# A minibinder for dTDP-4-dehydrorhamnose 3,5-epimerase

Strands and loops pose a mixed chemical problem for a binder. Exposed backbone needs hydrogen-bond partners to replace water, while the side chains beside it range from oily to charged. That was the problem at this site on bacterial dTDP-4-dehydrorhamnose 3,5-epimerase, and our starting point was a 65-residue minibinder.

The target: MEVMVTDIPDVLLLRPKIFSDHRGYFCETYSQRQFFEHGLNLDFVQDNEAFSRQAGVVRGLHFQAPPMAQTKVVRVLQGAVFDVVVDLRQNSSTFGKWQGFILSAENRQQLLIPKGLAHGYMTMVSDTLFFYKVDTFYSPKHDGGIFWNDPDLGIKWPDLEPILSKKDTHMPLLRDFTSPFFAA

The starting binder: MKLSKKESREKIIKAVEERGFEEVKAAFEEPLKNFNFSGLSEEDFVQFLETTFKGEELLSILKKR

Modelled complex:
């Protein structure tokens, strides 16, 4: 497993080793041993998947508030997404900074998203299957978010017709948001 | 001037063929300063650019190199 740092502290890009032959490929997409070898001491408790039929589906920007904050490891099983994280940790040197990534079935990259970041994505192709592991159970009481197209963030989304849930269209702007998160 | 998605793709691919993948990536570093290019295949890069930049903007960035 290859681990690469990003411009936001504790956000990591992960690339599994791929073993290919004439039948296809095999890879270990999650190995607790490999995570421990890289100093990632995480106990994932729930796996989720989301299928999006159309390109331009936006989900996010989401988080769960403490004490139900989540570490996520995300990847794409089919299709491709433009994946975005936003640092909401009040004492972080990168507070309010976003970073974007392409995650696809073709590149097999995974993103480790620490607690205290908002997360979302836009599907870039039809029939996209998104998958992620979390270390804290879903808690609707602690569900929160930031508006996906916040003008102060200025996220450079793909120029596709956006398709969102009603909930995601009503998330607060960053300027109106008081973050419950602090860097460790 | 507006370009179709197919036309944008053709311009990007031609630029990569003529200048190399790393040089074309460098041309987009400032417009995509908050974007992480690590481990990105040429196809992922082309697909992202063709869906993200409108024709005039795309051509302007490609012209600079």
């Amino acid at each position: 497993m290859e681990v690469m740092v990003t411009d936001i502290p504790d956000v990591l890009l992960l690339r599994p080793k791929i073993f290919s032959d004439h039948r296809g490929y095999f890879c270990e997409t999650y190995s607790q041993r490999q995570f421990f070898e890289h100093g990632l001491n995480l106990d994932f408790v729930q796996d989720n998947e989301a299928f999006s039929r159309q390109a331009g589906v936006v989900r996010g920007l989401h988080f769960q508030a403490p004490p139900m904050a989540q570490t996520k490891v995300v990847r794409v099983l089919q299709g491709a997404v433009f994946d975005v994280v936003v640092d909401l940790r009040q004492n972080s040197s990168t507070f309010g900074k976003w970073q974007g990534f392409i995650l696809s079935a073709e590149n097999r990259q995974q993103l480790l998203i620490p607690k205290g970041l908002a997360h979302g994505y836009m599907t870039m192709v039809s029939d996209t299957l998104f998958f992620y592991k979390v270390d804290t159970f879903y808690s609707p009481k602690h569900d929160g978010g930031i508006f996906w197209n916040d003008p102060d963030l200025g996220i450079k989304w793909p120029d596709l017709e956006p398709i969102l849930s009603k909930k995601d269209t009503h998330m607060p702007l960053l300027r109106d948001f008081t973050s419950p998160f602090f860097a460790a | 001037m507006k370009l179709s998605k197919k036309e944008s793709r053709e311009k990007i691919i031609k630029a990569v063929e003529e200048r190399g993948f790393e040089e074309v990536k460098a041309a987009f570093e400032e417009p995509l300063k908050n974007f992480n290019f690590s481990g990105l295949s040429e196809e992922d890069f082309v697909q992202f650019l063709e869906t993200t930049f409108k024709g005039e903007e795309l051509l302007s960035i490609l012209k600079k190199r």

Every structure and outcome here was predicted by a model, and none was checked by experiment. Each mutant carried one swap in the binder and was compared with the baseline, the best design up to that point.

## The loop along the target's strand

In the starting model, a binder loop ran along the target's strand from Trp98 to Ile102, and the binder's third helix lay against Phe82, Met124 and the loop around Pro158 on the target.

Following the swap of leucine 40 to lysine, the target was predicted to be bound less well than by the baseline. Leucine had rested on the target's Ile102. Lysine kept that contact, reached Asn107, and hydrogen-bonded to Gln109 and the Ile102 backbone. But the binder's Phe35 shifted off the target's Phe101 and Ile102, so the new bonds may not have repaid the disturbed packing and the cost of partly burying a charge.

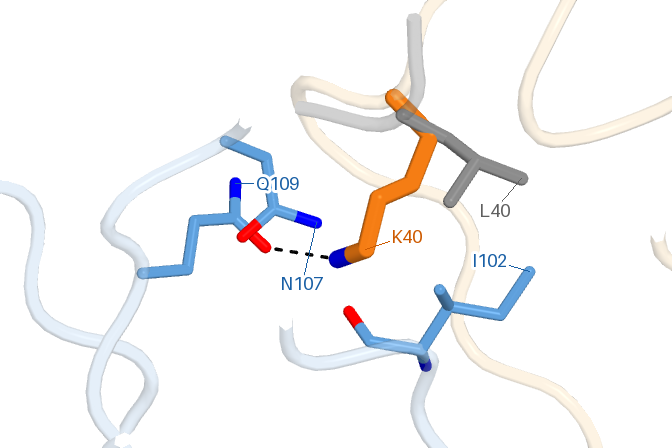
Leucine 40 to lysine beside Ile102, Asn107 and Gln109, with the old side chain gray, the new one orange and the target's residues blue. These views use one predicted model apiece and draw its polar contacts as dashes; the text goes by what most predictions agree on, which may be fewer bonds.

According to the prediction, the asparagine 34 to proline mutant bound worse than the baseline. Asparagine had packed on the target's Trp98 and hydrogen-bonded to its backbone, while pairing backbone to backbone with Gly100. Proline, which has no backbone NH to donate, lost both bonds and made one to Gln99 instead. The binder's Thr52, Phe53 and Glu57 also let go of the target's Lys156, suggesting a wider shift.

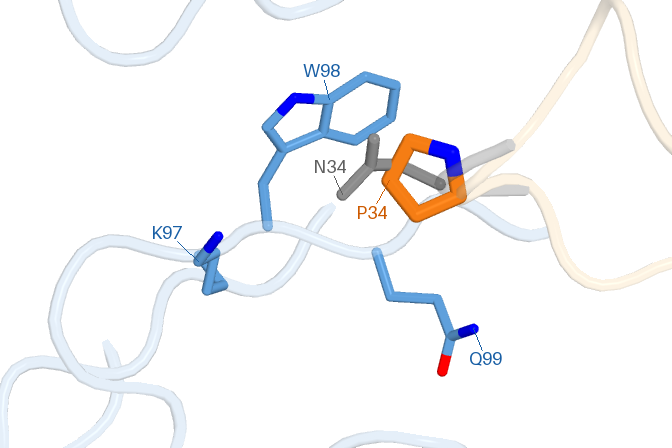
Asparagine 34 to proline, with the target's Lys97, Trp98 and Gln99.

After we changed asparagine 34 to tyrosine, the computed affinity was lower. The ring lay against the target's Lys97 and Trp98, and the pairing with Gly100 survived, but the bond to the Trp98 backbone did not. A small amide apparently suited this strand better than extra aromatic surface.

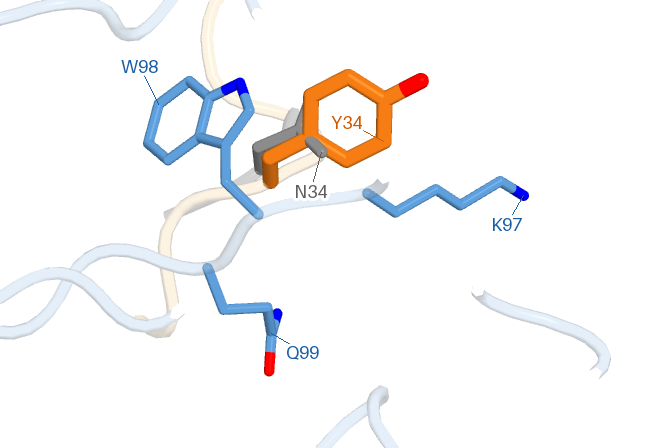
Asparagine 34 to tyrosine, near the target's Lys97, Trp98 and Gln99.

If tested, phenylalanine 35 to glycine was expected to come out far behind the baseline. The ring had sat against the target's Phe82, Gly100, Phe101 and Ile102. With glycine, the model could not place the binder reliably, so we had no contacts to read. Removing the side chain plausibly cost a hydrophobic anchor and loosened the loop as well.

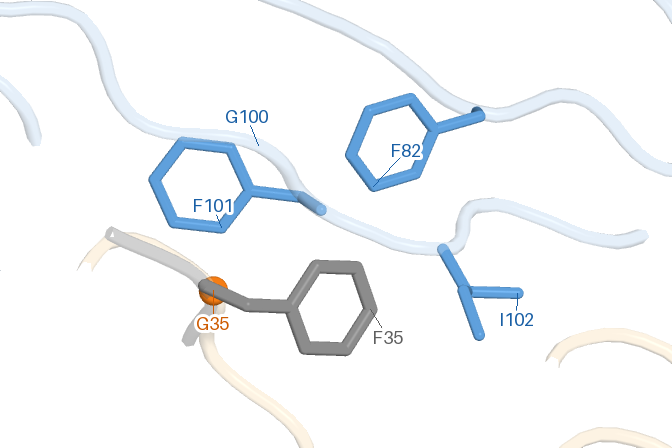
Phenylalanine 35 to glycine, with the target's Phe82, Gly100, Phe101 and Ile102.

## The hydrophobic surface around the target's Phe82 and Met124

Introduced into the third helix, glutamine 47 to phenylalanine had essentially no effect on predicted binding. Glutamine had only grazed the target's Ala80, Met124 and Val125, whereas the ring settled onto Met124 and Val125. The contacts did not explain why that earned nothing, and we kept the glutamine.

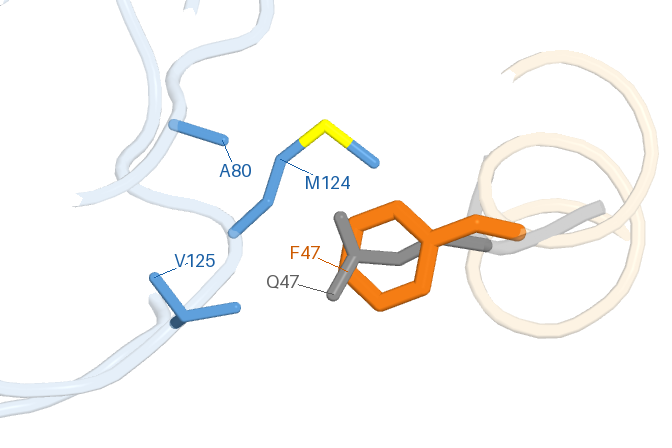
Glutamine 47 to phenylalanine, beside the target's Ala80, Met124 and Val125.

With phenylalanine 35 changed to tyrosine, the target was predicted to be bound about as well as by the baseline. The ring stayed on the target's Phe82 and Gly100, traded Phe101 and Ile102 for Trp98, and offered its hydroxyl to the Lys156 backbone. The binder's Phe37 took over the vacated surface, while its Asn34 lost the bond to Trp98. Gains and losses seemed to cancel, and the baseline stood.

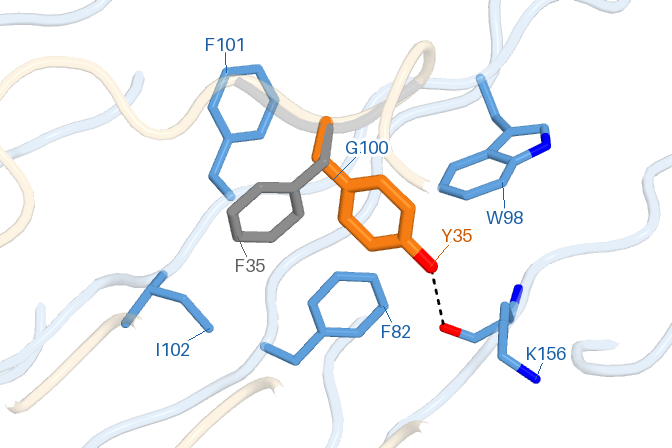
Phenylalanine 35 to tyrosine, among the target's Phe82, Trp98, Gly100, Phe101, Ile102 and Lys156.

The model had the phenylalanine 35 to serine mutant binding worse than the baseline. Serine merely brushed the target's Phe82 and the strand from Trp98 to Gly100. The binder's Phe37 moved onto the target's Ile102, but Asn34 again lost its bond to Trp98. As with glycine, there was probably too little side chain to cover this hydrophobic patch.

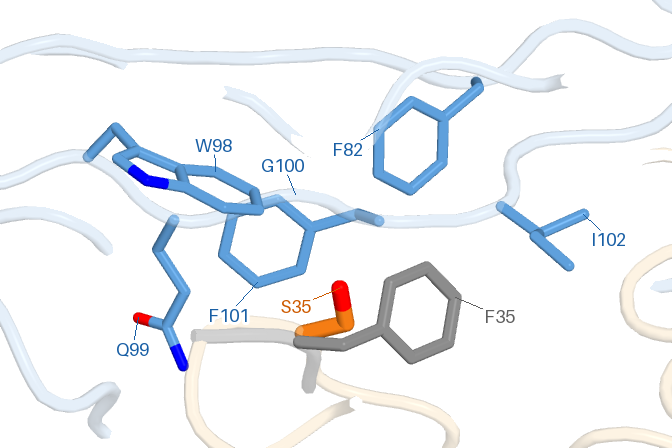
Phenylalanine 35 to serine, with the target's Phe82 and the strand from Trp98 to Ile102.

After phenylalanine 48 to histidine, the predicted affinity was about the same. This helix position had touched the target's Phe82, Ile102, Met124 and Pro158, and the smaller, more polar ring held only Phe82 and Ile102. Perhaps those were the contacts that mattered most. With no gain, phenylalanine stayed.

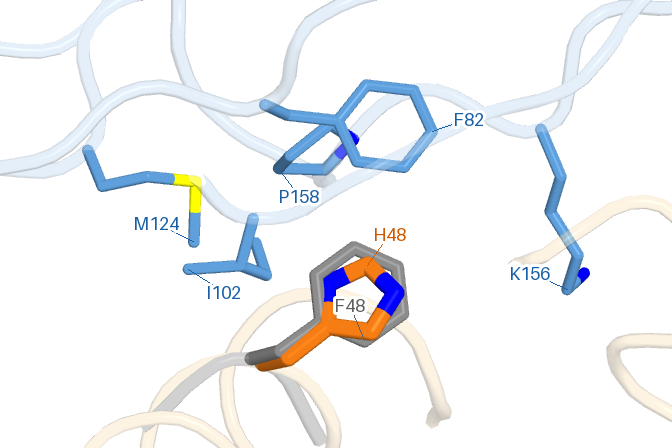
Phenylalanine 48 to histidine, facing the target's Phe82, Ile102, Met124, Lys156 and Pro158.

## The rim and the strand's edge

Put to a test, serine 38 to valine was expected to finish ahead of the baseline. Serine had contributed a hydrogen bond from its backbone to the target's Gln109. Valine kept it and added packing against Met4 and Leu13, so a small hydrophobic side chain seemed to use surface that serine had left unused. This mutant became the baseline.

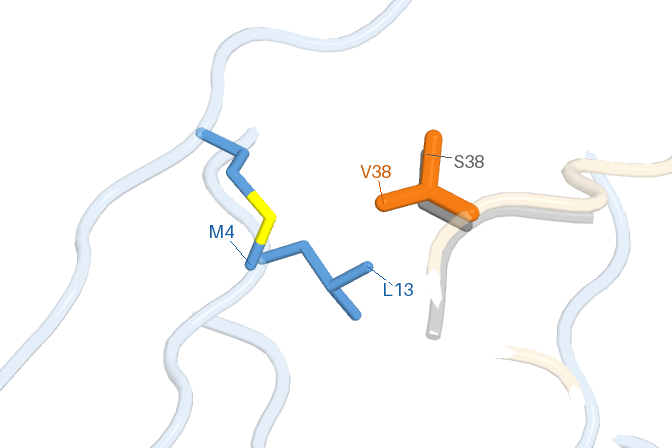
Serine 38 to valine, next to the target's Met4 and Leu13.

In the new baseline, valine 38 to glycine impaired predicted binding. The backbone bond to the target's Gln109 remained, but the packing on Met4 and Leu13 vanished. That supported the idea that the valine side chain helped, whether by covering this surface or by stiffening the loop.

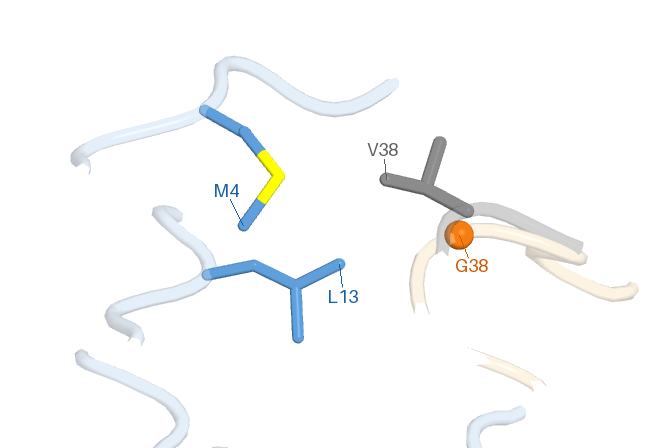
Valine 38 to glycine, with the target's Met4 and Leu13.

Following glutamate 43 to lysine, the target was predicted to be held about as well as before. Glutamate had hardly touched the target's Glu106, and lysine formed a salt bridge with it. Meanwhile the binder's Val38 slipped off the target's Met4, and its Lys54 off Asp159. Those losses may have offset the bridge, or water may have competed for it. The swap was not kept.

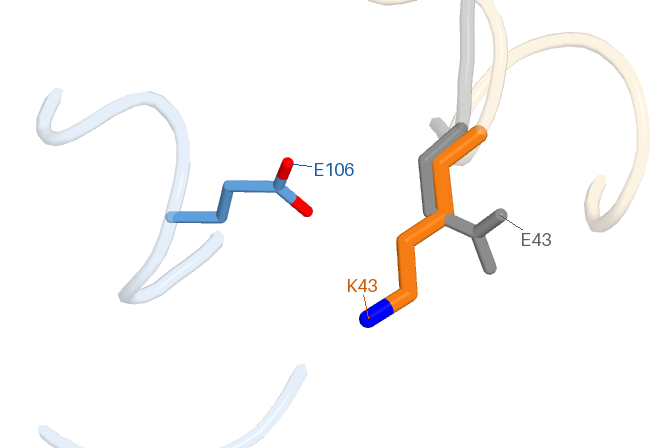
Glutamate 43 to lysine, opposite the target's Glu106.

By the prediction, the asparagine 36 to phenylalanine mutant was a poorer binder than the baseline. It preserved asparagine's backbone pairing with the target's Gly100 and its contact with Phe101, and spread onto Thr6, Leu13 and Gln99. However, the binder's Phe35 moved from the target's Phe101 and Ile102 toward Trp98 and Lys156. The added bulk may have unsettled the loop.

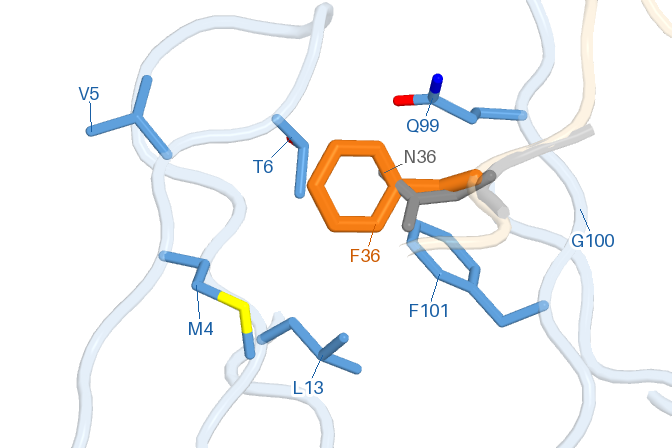
Asparagine 36 to phenylalanine, near the target's Thr6, Leu13, Gln99, Gly100 and Phe101.

After asparagine 34 to lysine, the computed affinity was far lower. Lysine still touched the target's Trp98 and paired with Gly100 but, like proline and tyrosine, lacked the bond to the Trp98 backbone. The binder's Phe35 also came away from the target's Gly100, Phe101 and Ile102. That displacement, and perhaps a positive charge near the target's Lys97, could explain the larger penalty.

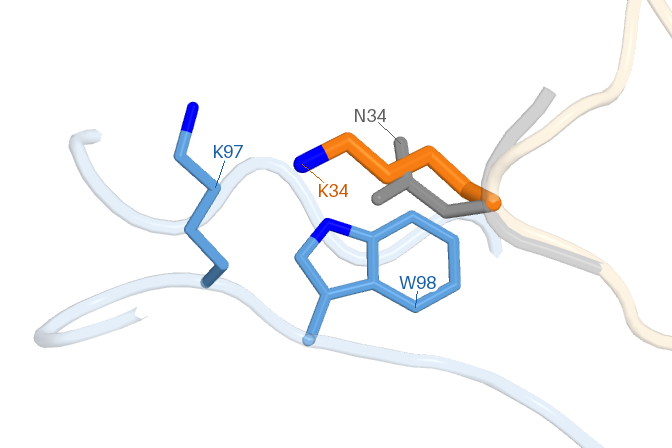
Asparagine 34 to lysine, beside the target's Lys97 and Trp98.

## The helix end against the target's Leu160

In a test, threonine 51 to leucine would be expected to come out ahead of the baseline. Threonine had paired its backbone with the target's Asp159 and packed on Leu160. Leucine did both and also reached Met124, as the binder's Gln47 now did, although Val38 lost its bond to the target's Gln109. A longer hydrophobic side chain, and one more at home in a helix, plausibly fitted better. We carried it forward alongside Val38.

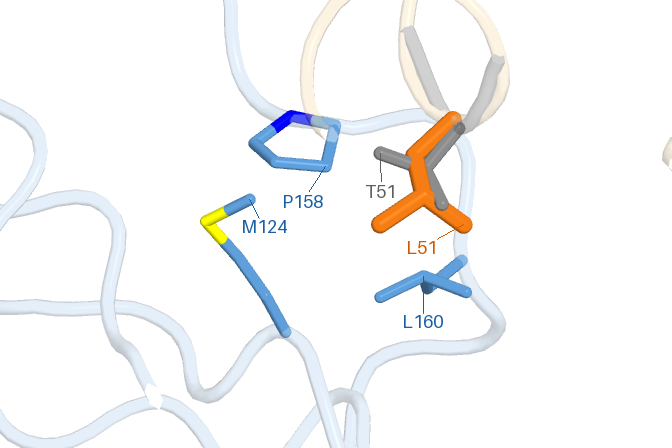
Threonine 51 to leucine, with the target's Met124, Pro158 and Leu160.

Once introduced, leucine 51 to histidine weakened predicted binding. Histidine touched the same target residues, Met124 and Leu160, and kept the pairing with Asp159. The binder's Val38 regained its bond to Gln109, but its Gln47 and Phe48 lost Met124. A flat, polar ring was probably a poorer match for these oily neighbours than leucine.

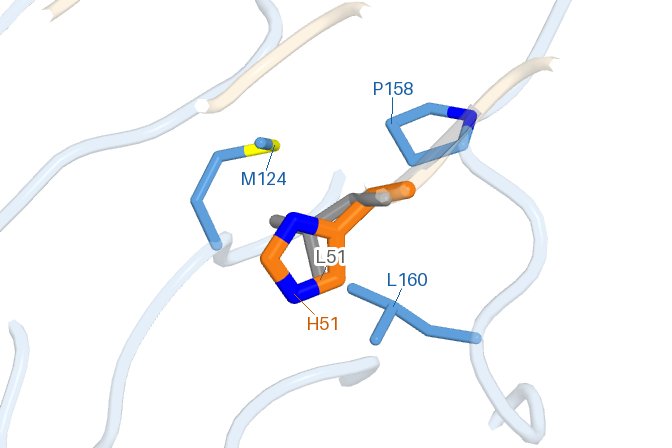
Leucine 51 to histidine, against the target's Met124, Pro158 and Leu160.

## The loop near the target's Phe82 and Trp98

Following phenylalanine 35 to tryptophan, the target was predicted to be bound far worse than by the baseline. The larger ring kept the target's Phe82, Gly100 and Phe101 and exchanged Ile102 for Trp98. Despite added hydrogen bonds elsewhere, the third helix lost ground: the binder's Asp44 left the target's Ile102 and Asn107, and its Phe48 left Pro158. Tryptophan may have been bulky enough to prop the helix away.

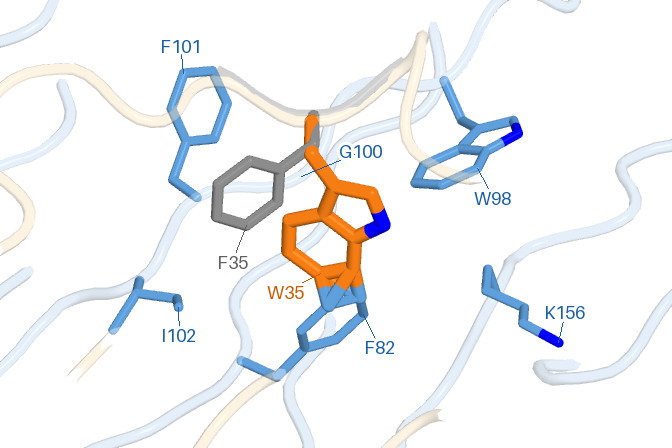
Phenylalanine 35 to tryptophan, among the target's Phe82, Trp98, Gly100, Phe101, Ile102 and Lys156.

According to the model, the phenylalanine 35 to isoleucine mutant bound better than the baseline. Isoleucine packed only on the target's Phe82 and Trp98, while the binder's Phe37 covered Ile102. The binder also gained a salt bridge from Lys2 to the target's Asp159 and recovered Val38's bond to Gln109. It gave up Asn34's bond to Trp98, Val38's contact with Leu13 and Asp44's with Ile102.

Such mixed changes did not single out a cause. Read with the other swaps here, they suggested that a compact hydrophobic side chain covered the patch without crowding it. This mutant became the baseline.

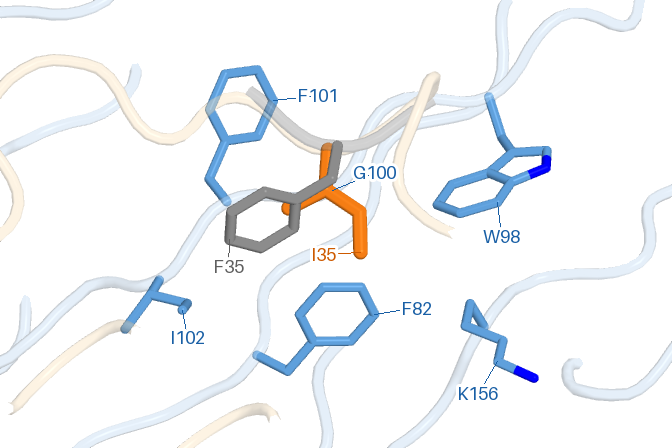
Phenylalanine 35 to isoleucine, with the target's Phe82, Trp98, Gly100, Phe101, Ile102 and Lys156.

After lysine 33 to proline, the predicted affinity was essentially unchanged. Lysine had made no lasting contact, and proline only skimmed the target's Asp7 and Gln99. The binder's Asn34 recovered its bond to the Trp98 backbone, while Leu40 lost the target's Asn107 and Lys54 lost Asp159. The position seemed peripheral, and lysine stayed.

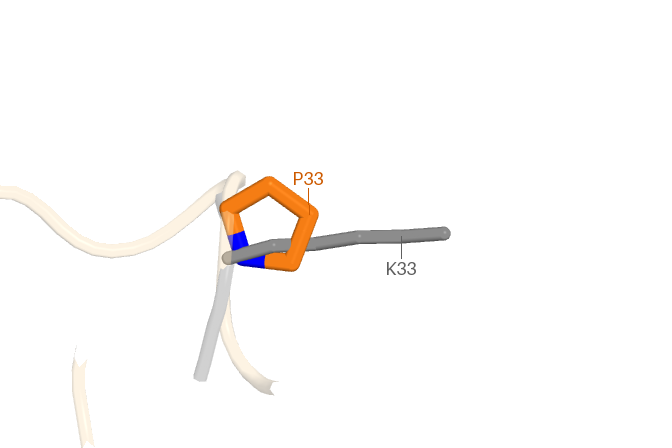
Lysine 33 to proline, with no target residue close enough to be drawn.

## What the target wanted

The best design combined serine 38 to valine, threonine 51 to leucine and phenylalanine 35 to isoleucine. It was predicted to bind far better than the starting design, with a confidently modelled interface.

Its sequence: MKLSKKESREKIIKAVEERGFEEVKAAFEEPLKNINFVGLSEEDFVQFLELTFKGEELLSILKKR

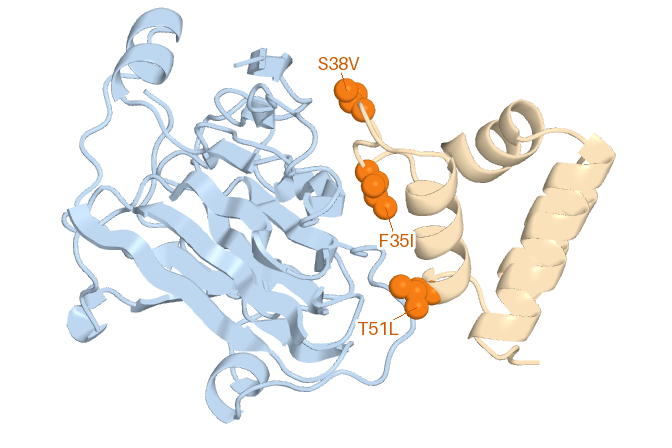
The whole final complex, with the target pale blue, the binder pale orange and the side chains that differ from the start as orange spheres.

The predictions favored a binder loop paired with the target's Gly100 through the backbones of positions 34 and 36, with asparagine preferred to every replacement tried at either. Beside that pairing, position 35 did best with a medium-sized hydrophobic side chain against the target's Phe82 and Trp98. The binder's Phe37, Leu40 and Phe48 covered the target's Ile102, with histidine tolerated at 48, and position 51 favored leucine against Met124.

Position 38 preferred valine to serine or glycine, although its packing on the target's Met4 and Leu13 did not persist in the final model. Salt bridges from the binder's Lys2 and Glu57 to the target's Asp159 and Lys156 were present, but neither was probed on its own.

The predictions argued against glycine, serine or tryptophan at 35, lysine at 34 or 40, proline at 34, aromatic bulk at 34 or 36, and histidine at 51. An added ring at 47 or salt bridge at 43 bought nothing. Overall, they favored well-sized hydrophobic side chains around an intact backbone pairing over simply making more contacts.